Client: The site mixes acidic side chains and glutamines with patches of hydrocarbon, so a binder must cover greasy surface without stranding polar groups. The target is an HTH arsR-type domain-containing protein from Enterococcus, and the binder is a nanobody, numbered sequentially rather than by an antibody scheme.

Target: MKNKIVDNNHDPVLQALQAVSDPIRLNILTCLLLDGEKRITSEKYNIVKSTLSHHIKLLKDALLIQEIKIGTAKTYVLNQEYIQQELPGLIELIRFRAGNTTK

Starting binder: EVQLVESGGGVVQPGGSLRLSCAASGFTFHLVNSYWYRQAAGIERELIASIFGSGRTLYVDSVKGRFTISRDNSENTMYLQMNSLRAEDTGLYYCAAWIFLRRSEYSPSVKDYWGQGTLVTVSS

Here is the predicted structure of the unmutated complex.
């Protein structure tokens, strides 16, 4: 993995907040948190493949998820160490949102 | 300094067992996505087992039910227990981990680290 070039205007926390500020990306993160590592498909979210690739790129660039390949298949998993250390409360917020549906 | 050091490889008969160890320094395995890969001669390195930050595990079909990945946070060591070994399991086994490193407040990175590999030979 190539390290990013340092940018004095770059704010990793802001980038992460921007990455989660979308219903599809937030649902992707929720699924990875609750169900674990997954292939992510455009059909599950009723979007075209190029739109899914954009969402995945934003989540990866924000260091929220990690891609692993099994043969030719891509599987995604949360970067829990990074999130817990640099974005405290994010996992708890996602879990809280998921637990408060329809009660 | 981040280091991963594998041990436990060797020669074993078909049907036998081995336990590989991956000792870490410079980070702890807690919450870290960690992996075992193997490489047979003339073949690309392939992922065979994962233990994720959550504790969930994932295995490729060829090793399911025979191999078990685990970690022991008190020893800061990841393991691969390999049972019912077959000739096709012969290869160089690597541990790997994707670790967050803070280089500066403005340039965090998650980088993959690899051990040197430990050789497993399954032959009669």
């Amino acid at each position: 993995m190539k390290n990013k070039i340092v940018d004095n205007n770059h704010d990793p926390v802001l980038q992460a907040l921007q990455a989660v500020s979308d219903p599809i990306r937030l649902n992707i993160l929720t699924c990875l948190l609750l169900d674990g590592e997954k292939r992510i498909t455009s059909e599950k979210y009723n979007i075209v493949k190029s739109t899914l690739s954009h969402h995945i790129k934003l989540l990866k660039d924000a260091l929220l998820i990690q891609e692993i390949k099994i043969g030719t298949a891509k599987t995604y998993v949360l970067n829990q160490e990074y999130i817990q250390q640099e974005l405290p409360g994010l996992i708890e917020l996602i879990r809280f949102r998921a637990g408060n549906t329809t009660k | 300094e981040v280091q991963l050091v594998e041990s436990g490889g060797g020669v074993v008969q078909p049907g036998g067992s081995l336990r590989l160890s991956c000792a870490a320094s410079g980070f702890t395995f807690h919450l870290v996505n960690s992996y075992w890969y193997r490489q047979a001669a003339g073949i690309e390195r392939e992922l065979i087992a994962s233990i994720f930050g959550s504790g969930r595990t994932l295995y490729v079909d060829s090793v399911k039910g025979r191999f078990t990945i685990s970690r022991d946070n008190s020893e800061n060591t990841m393991y691969l227990q390999m049972n019912s070994l077959r000739a096709e399991d012969t290869g160089l086994y690597y541990c790997a981990a994707w670790i967050f490193l803070r280089r500066s407040e403005y340039s965090p990175s998650v980088k993959d680290y690899w051990g040197q590999g430990t050789l497993v030979t399954v032959s009669s």

Consultant: Every structure here is predicted, and every verdict on binding is computed from those models rather than measured. Each step is compared with the current lead, the best design so far.

Client: Binder Ser107, in CDR3, has no steady target contact. Is binding impaired by S107T?

Consultant: No, it's predicted to be preserved. Threonine grazes target His10, while binder Val110 gains target Tyr82 and binder Pro108 loses target Leu63. These shifts may cancel, and the starting design remains the current lead.

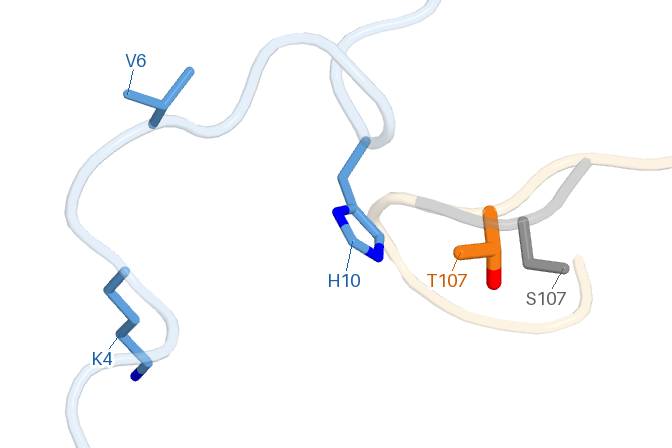
S107T near target Lys4, Val6 and His10, with the old side chain gray, the new one orange and target residues blue. The close-ups each come from a single predicted structure, whose polar contacts are dashed; only those that persist from model to model count as bonds in the text.

Client: Binder Asp112, also in CDR3, lacks a steady partner too. Were the binder to carry D112N, how would it fare?

Consultant: Likely better, so the swap is kept. Asparagine makes no steady contact either, though binder Leu47 now rests against target Ile68. Shedding a negative charge may suit this acidic site.

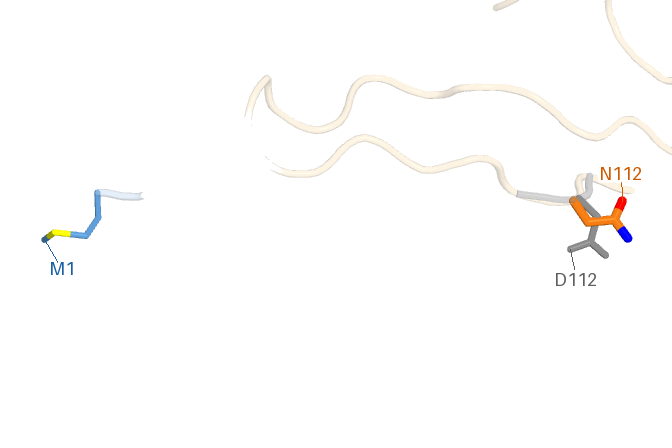
D112N with target Met1.

Client: Any binding benefit from L31Y/F100Y/V110L?

Consultant: In CDR1, Leu31 lies against target Glu81 and Gln84. In CDR3, Phe100 meets target Tyr82 and Glu86 and hydrogen-bonds through its backbone to Glu81, while Val110 brushes target Leu63 and Gln66. The trio is a predicted liability, with no reliable placement. All three side chains grow, so crowding is plausible, but none can be singled out.

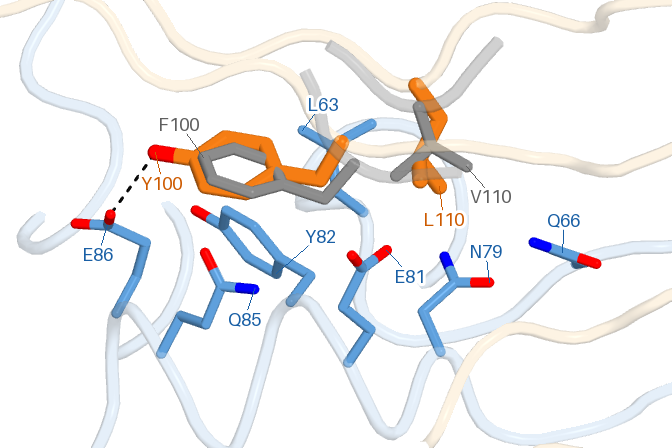
F100Y/V110L among target Leu63, Gln66, Glu81, Tyr82 and Glu86.

Client: Where does L31F stand against the current lead, given that binder leucine's contact with target Glu81 and Gln84?

Consultant: Behind it, by prediction. Phenylalanine touches the same residues, with a hydrogen bond between its backbone and that of target Glu81. The contacts don't explain the loss; perhaps a flat ring fits less well than branched leucine.

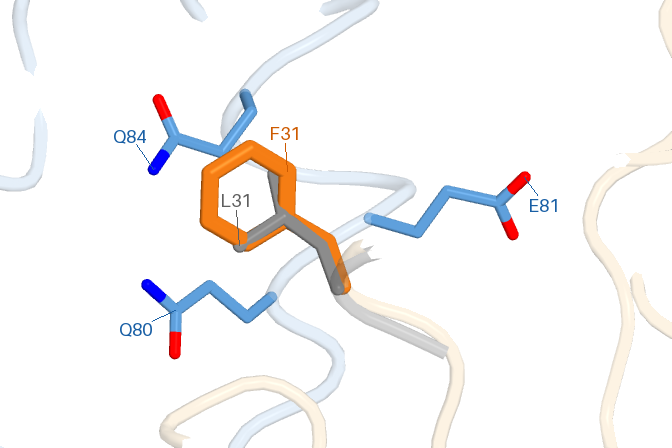
L31F beside target Gln80, Glu81 and Gln84.

Client: State how V32I/Y106N alters the interaction.

Consultant: Val32 in CDR1 leans on target Glu81, and Tyr106 in CDR3 skims target His10 and Pro12. The modelled interaction is greatly diminished. With no trustworthy arrangement of the complex, added bulk at one position can't be separated from a lost ring at the other.

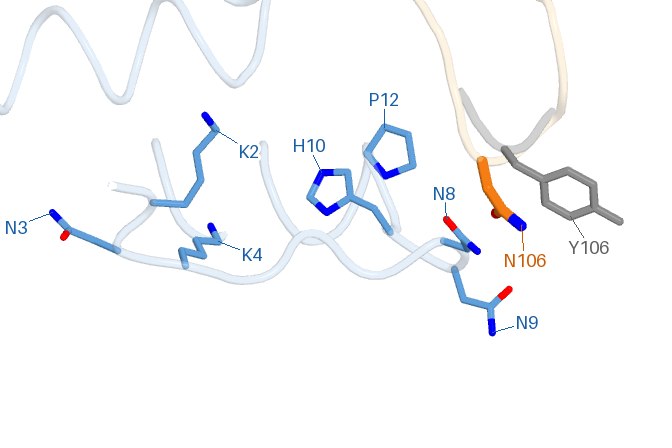
Y106N near target Asn9, His10 and Pro12.

Client: In CDR2, Phe52 covers target Glu37, Ile68 and Val77, and Leu58 meets target Ile70. Is binding impaired by F52W/L58R?

Consultant: Yes, severely in the prediction, and the binder's position becomes uncertain. A larger ring might overfill this largely hydrophobic patch, or arginine's charge might suit it poorly.

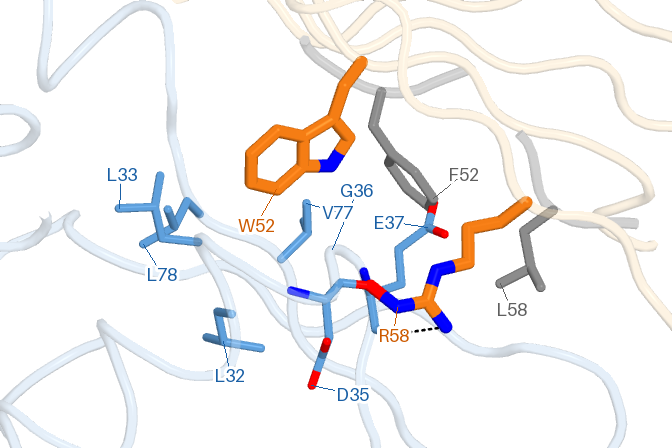
F52W/L58R with target Glu37, Val77 and Leu78.

Client: Were the binder to carry F52Y/I99V/Y106R, how would it fare?

Consultant: Binder Phe52 sits on that same patch. In CDR3, Ile99 just reaches target Glu81, and Tyr106 grazes target His10 and Pro12. The variant is likely far worse than the current lead, and its contacts can't be read reliably. Burying a hydroxyl could be costly, but the other swaps confound that reading.

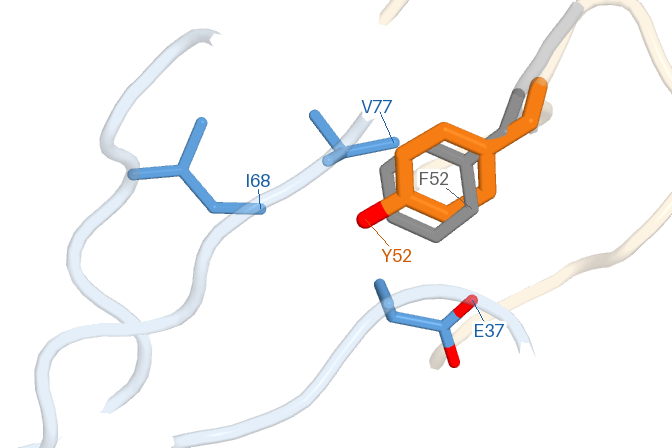
F52Y laid onto the earlier design's pose, beside target Glu37, Ile68 and Val77.

Client: Any benefit from V32Y/F52H, which changes the binder's valine on target Glu81 and its ring on target Glu37, Ile68 and Val77?

Consultant: None. It's a large predicted liability, and no convincing complex emerges. Tyrosine may be too big for the valine's space, or histidine too polar for the patch.

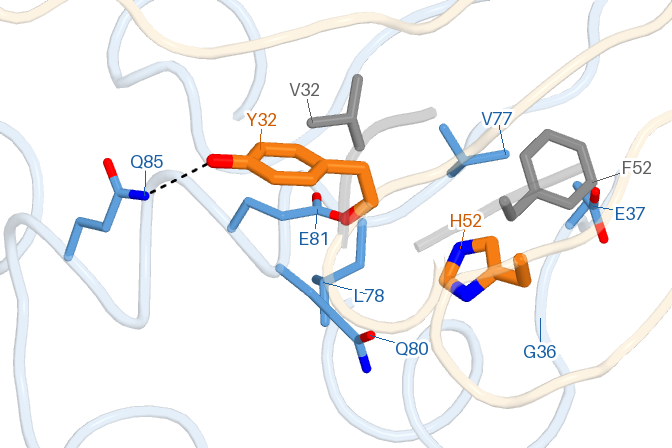
V32Y/F52H near target Glu37, Val77 and Glu81.

Client: Binder Val110 lightly touches target Leu63 and Gln66. Where does V110W stand?

Consultant: Behind the current lead in predicted binding. Tryptophan finds no steady partner, although binder Phe100 picks up target Leu63. The large ring seems to have no useful place here.

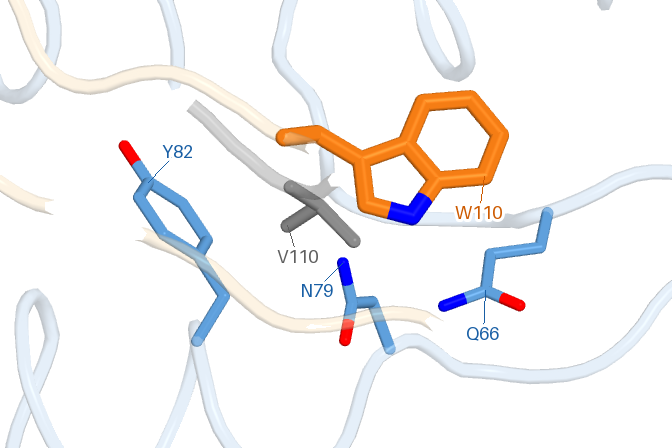
V110W with target Gln66, Asn79 and Tyr82.

Client: State how F52V alters the interaction when it removes the binder's ring from target Glu37, Ile68 and Val77.

Consultant: It leaves predicted binding about the same, and the current lead stays. Valine retains only target Val77. The ring therefore appears dispensable, at least when a compact hydrophobic group replaces it.

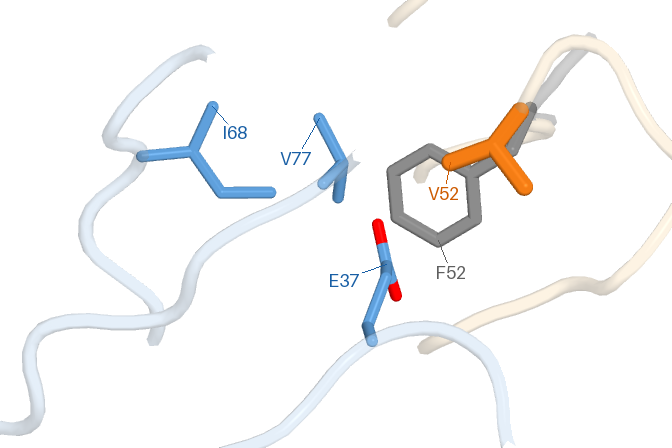
F52V facing target Glu37, Ile68 and Val77.

Client: Ser54 in CDR2 grazes target Gln80. Is binding impaired by S54D?

Consultant: No, it's expected to be preserved, though the swap isn't kept. Aspartate only brushes target Gly36 and Gln80, so its charge may be tolerated because it stays at the rim.

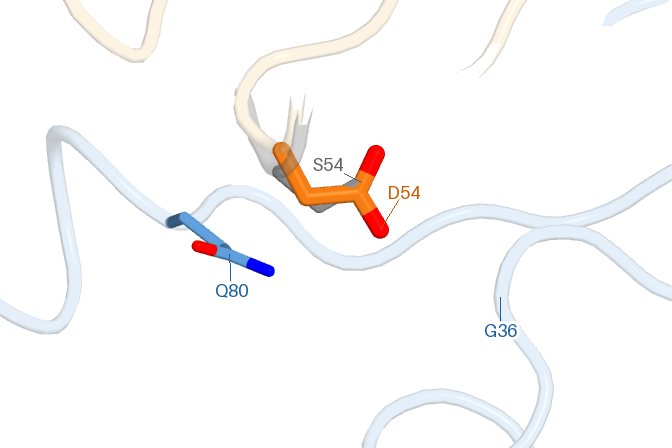
S54D beside target Gly36 and Gln80.

Client: Were the binder to carry I99K/R102A, how would it fare?

Consultant: Binder Ile99 skims target Glu81, and Arg102, also in CDR3, forms a salt bridge with target Glu86. The pair likely fares far worse, with no dependable placement. Alanine cannot make that bridge, which is a plausible cause, but the lysine may contribute.

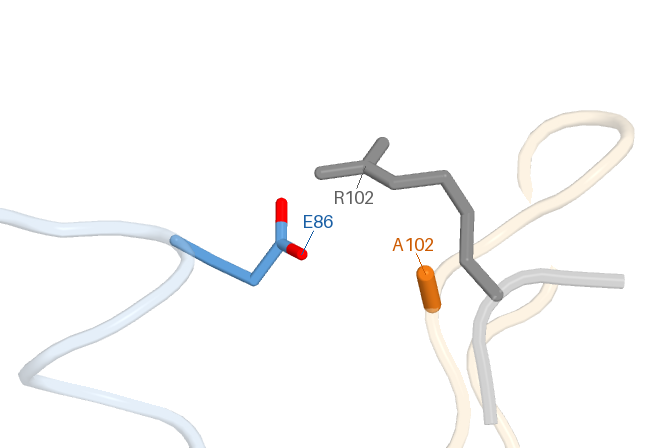
R102A opposite target Glu86.

Client: Any binding benefit from Y35K/S54I/R56K?

Consultant: Tyr35 in CDR1 hydrogen-bonds to target Gln66 and rests on Ile68. In CDR2, Ser54 brushes target Gln80, while Arg56 lies against target Gly36 and hydrogen-bonds to the backbone of target Leu34. The combination is a major predicted liability, leaving the geometry unresolved. Losing tyrosine's dual role may matter, but it isn't isolated.

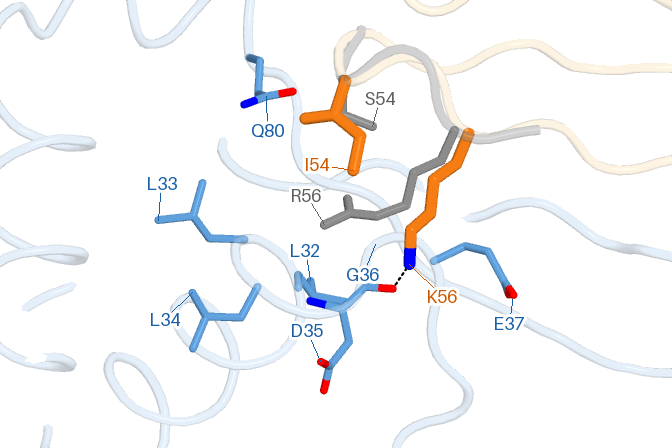
S54I/R56K near target Leu34, Gly36 and Gln80.

Client: Gly53 in CDR2 just reaches target Gln80. Where does G53Q stand?

Consultant: Far behind the current lead, as computed, with no credible docking arrangement. Glycine takes little room and permits unusual backbone angles, so glutamine may crowd the target or distort the loop.

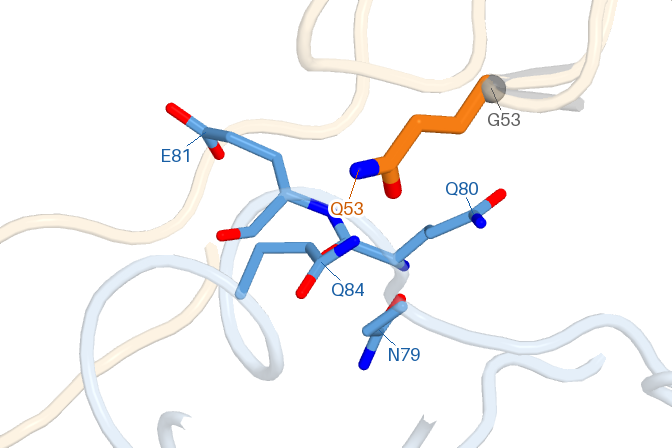
G53Q laid onto the earlier design's pose, near target Asn79, Gln80, Glu81 and Gln84.

Client: Asn33 in CDR1 touches target Val77 and hydrogen-bonds to the backbone of target Leu78. State how N33W alters the interaction.

Consultant: The predicted interaction is sharply diminished, and the binder can't be placed with confidence. A short amide can pair closely with an exposed backbone, whereas tryptophan probably cannot fit or reproduce that bond.

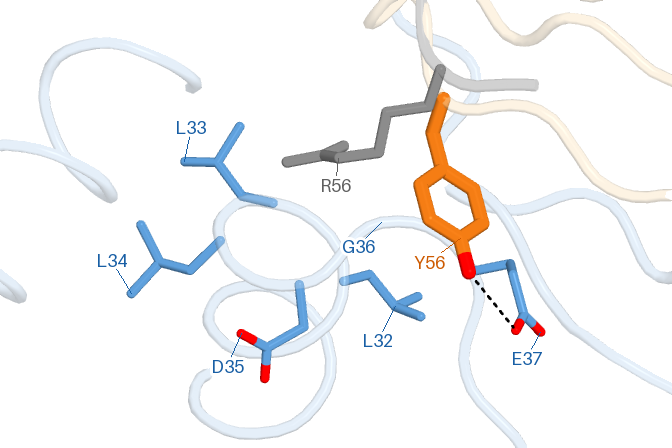
R56Y beside target Leu34, Gly36 and Glu37.

Client: Is binding impaired by R56Y/Y59W/S109V?

Consultant: Binder Arg56 engages target Gly36 and the backbone of Leu34. Tyr59 in CDR2 grazes target Ile70, and Ser109 in CDR3 grazes target Leu63. Yes, predicted binding is impaired. Binder Tyr56 meets target Gly36 and Glu37, hydrogen-bonding to the latter; binder Trp59 still only skims target Ile70, and binder Val109 has no steady contact. A new bond evidently needn't bring a net gain.

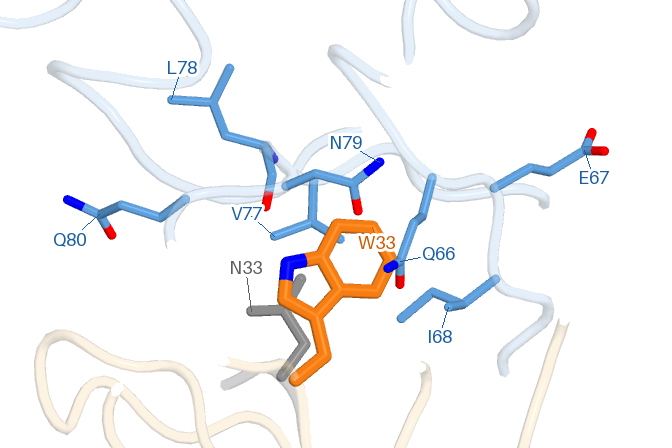
N33W laid onto the earlier design's pose, among target Gln66, Val77 and Leu78.

Client: Were the binder to carry R56K/W98F, how would it fare? Its Arg56 contacts target Leu34 and Gly36, and Trp98 in CDR3 rests on target Gln66.

Consultant: Likely far better, and both swaps join D112N in the current lead. Binder Lys56 hydrogen-bonds to the backbone of target Asp35, binder Phe98 meets target Gln66 and Asn79, and binder Val110 gains target Tyr82. The smaller ring may let CDR3 settle closer, but neither swap can take sole credit.

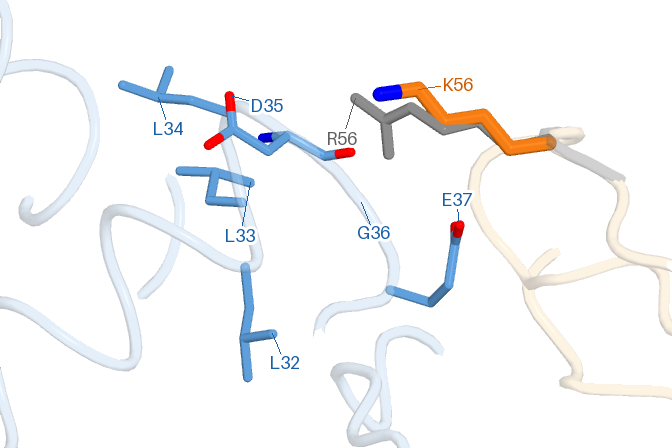
R56K beside target Leu34, Asp35 and Gly36.

Client: Any binding benefit from L31F/K56R?

Consultant: Binder Leu31 now touches target Gln80, Glu81 and Gln84, bonding backbone to backbone with Glu81, and binder Lys56 holds the backbone of target Asp35. The pair is a predicted liability. Phenylalanine keeps leucine's contacts, while arginine keeps lysine's bond, touches target Gly36 and forms a salt bridge with target Glu37. Binder Ser54 gains a backbone hydrogen bond to target Gln80, but binder Leu47 and Val60 lose target Ile70. L31F is suspect, given its earlier result alone.

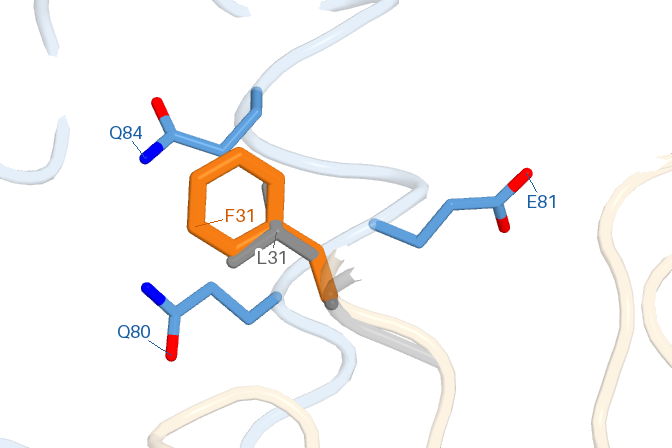
L31F against target Gln80, Glu81 and Gln84.

Client: Where does K56R/I99V/V110A stand?

Consultant: Binder Lys56 bonds to the backbone of target Asp35, binder Ile99 brushes target Glu81, and binder Val110 lies against target Leu63 and Tyr82. The variant is predicted to be ahead and becomes the current lead. Arginine rests on target Gly36, valine grazes target Glu81, and alanine skims target Leu63 and Asn79. Binder Asn112 gains a hydrogen bond to target Gln66, although binder Leu31, Leu47 and Val60 lose target Gln80, Ile68 and Ile70, respectively. Trimming CDR3 may allow that bond, but the swaps aren't separated.

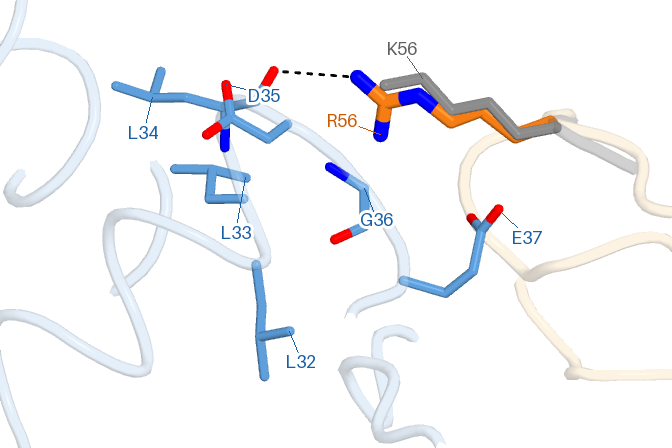
K56R near target Asp35, Gly36 and Glu37.

Client: Which design is best overall?

Consultant: That one, carrying W98F/I99V/V110A/D112N, with the original Arg56 restored. It is predicted to bind far better than the start, with a confidently modelled interface.

Final binder: EVQLVESGGGVVQPGGSLRLSCAASGFTFHLVNSYWYRQAAGIERELIASIFGSGRTLYVDSVKGRFTISRDNSENTMYLQMNSLRAEDTGLYYCAAFVFLRRSEYSPSAKNYWGQGTLVTVSS

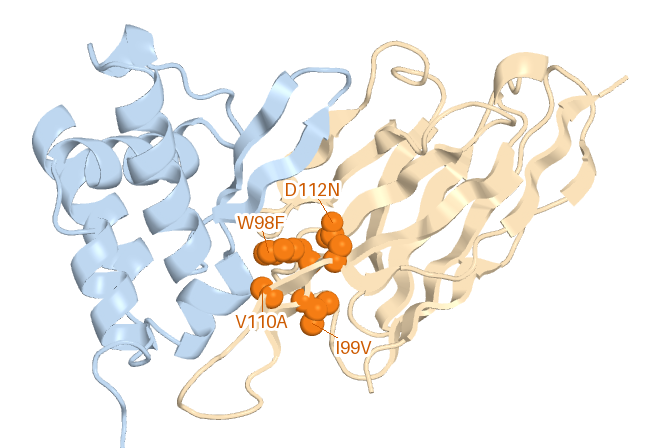
The whole final complex, with the target pale blue, the binder pale orange and side chains that differ from the start as orange spheres.

Client: What does this target want from a binder?

Consultant: In CDR1, the predictions favor leucine over an aromatic ring at 31, against target Glu81 and Gln84, and a small amide at 33, bonding to target Gln66 and the Leu78 backbone. In CDR2, they favor glycine at 53 and a hydrophobic residue at 52, either phenylalanine or valine, over target Val77. Both arginine and lysine appear at 56 in improved designs.

In CDR3, they favor neutral asparagine at 112 and, from combined swaps only, the smaller Phe98, Val99 and Ala110. Binder Val32, Tyr35, Leu58 and Phe100 supply packing, and binder Arg102 pairs with target Glu86; all look worth retaining, though none is changed alone. Above all, the predictions favor avoiding extra bulk at binder positions 31, 33, 53 and 110.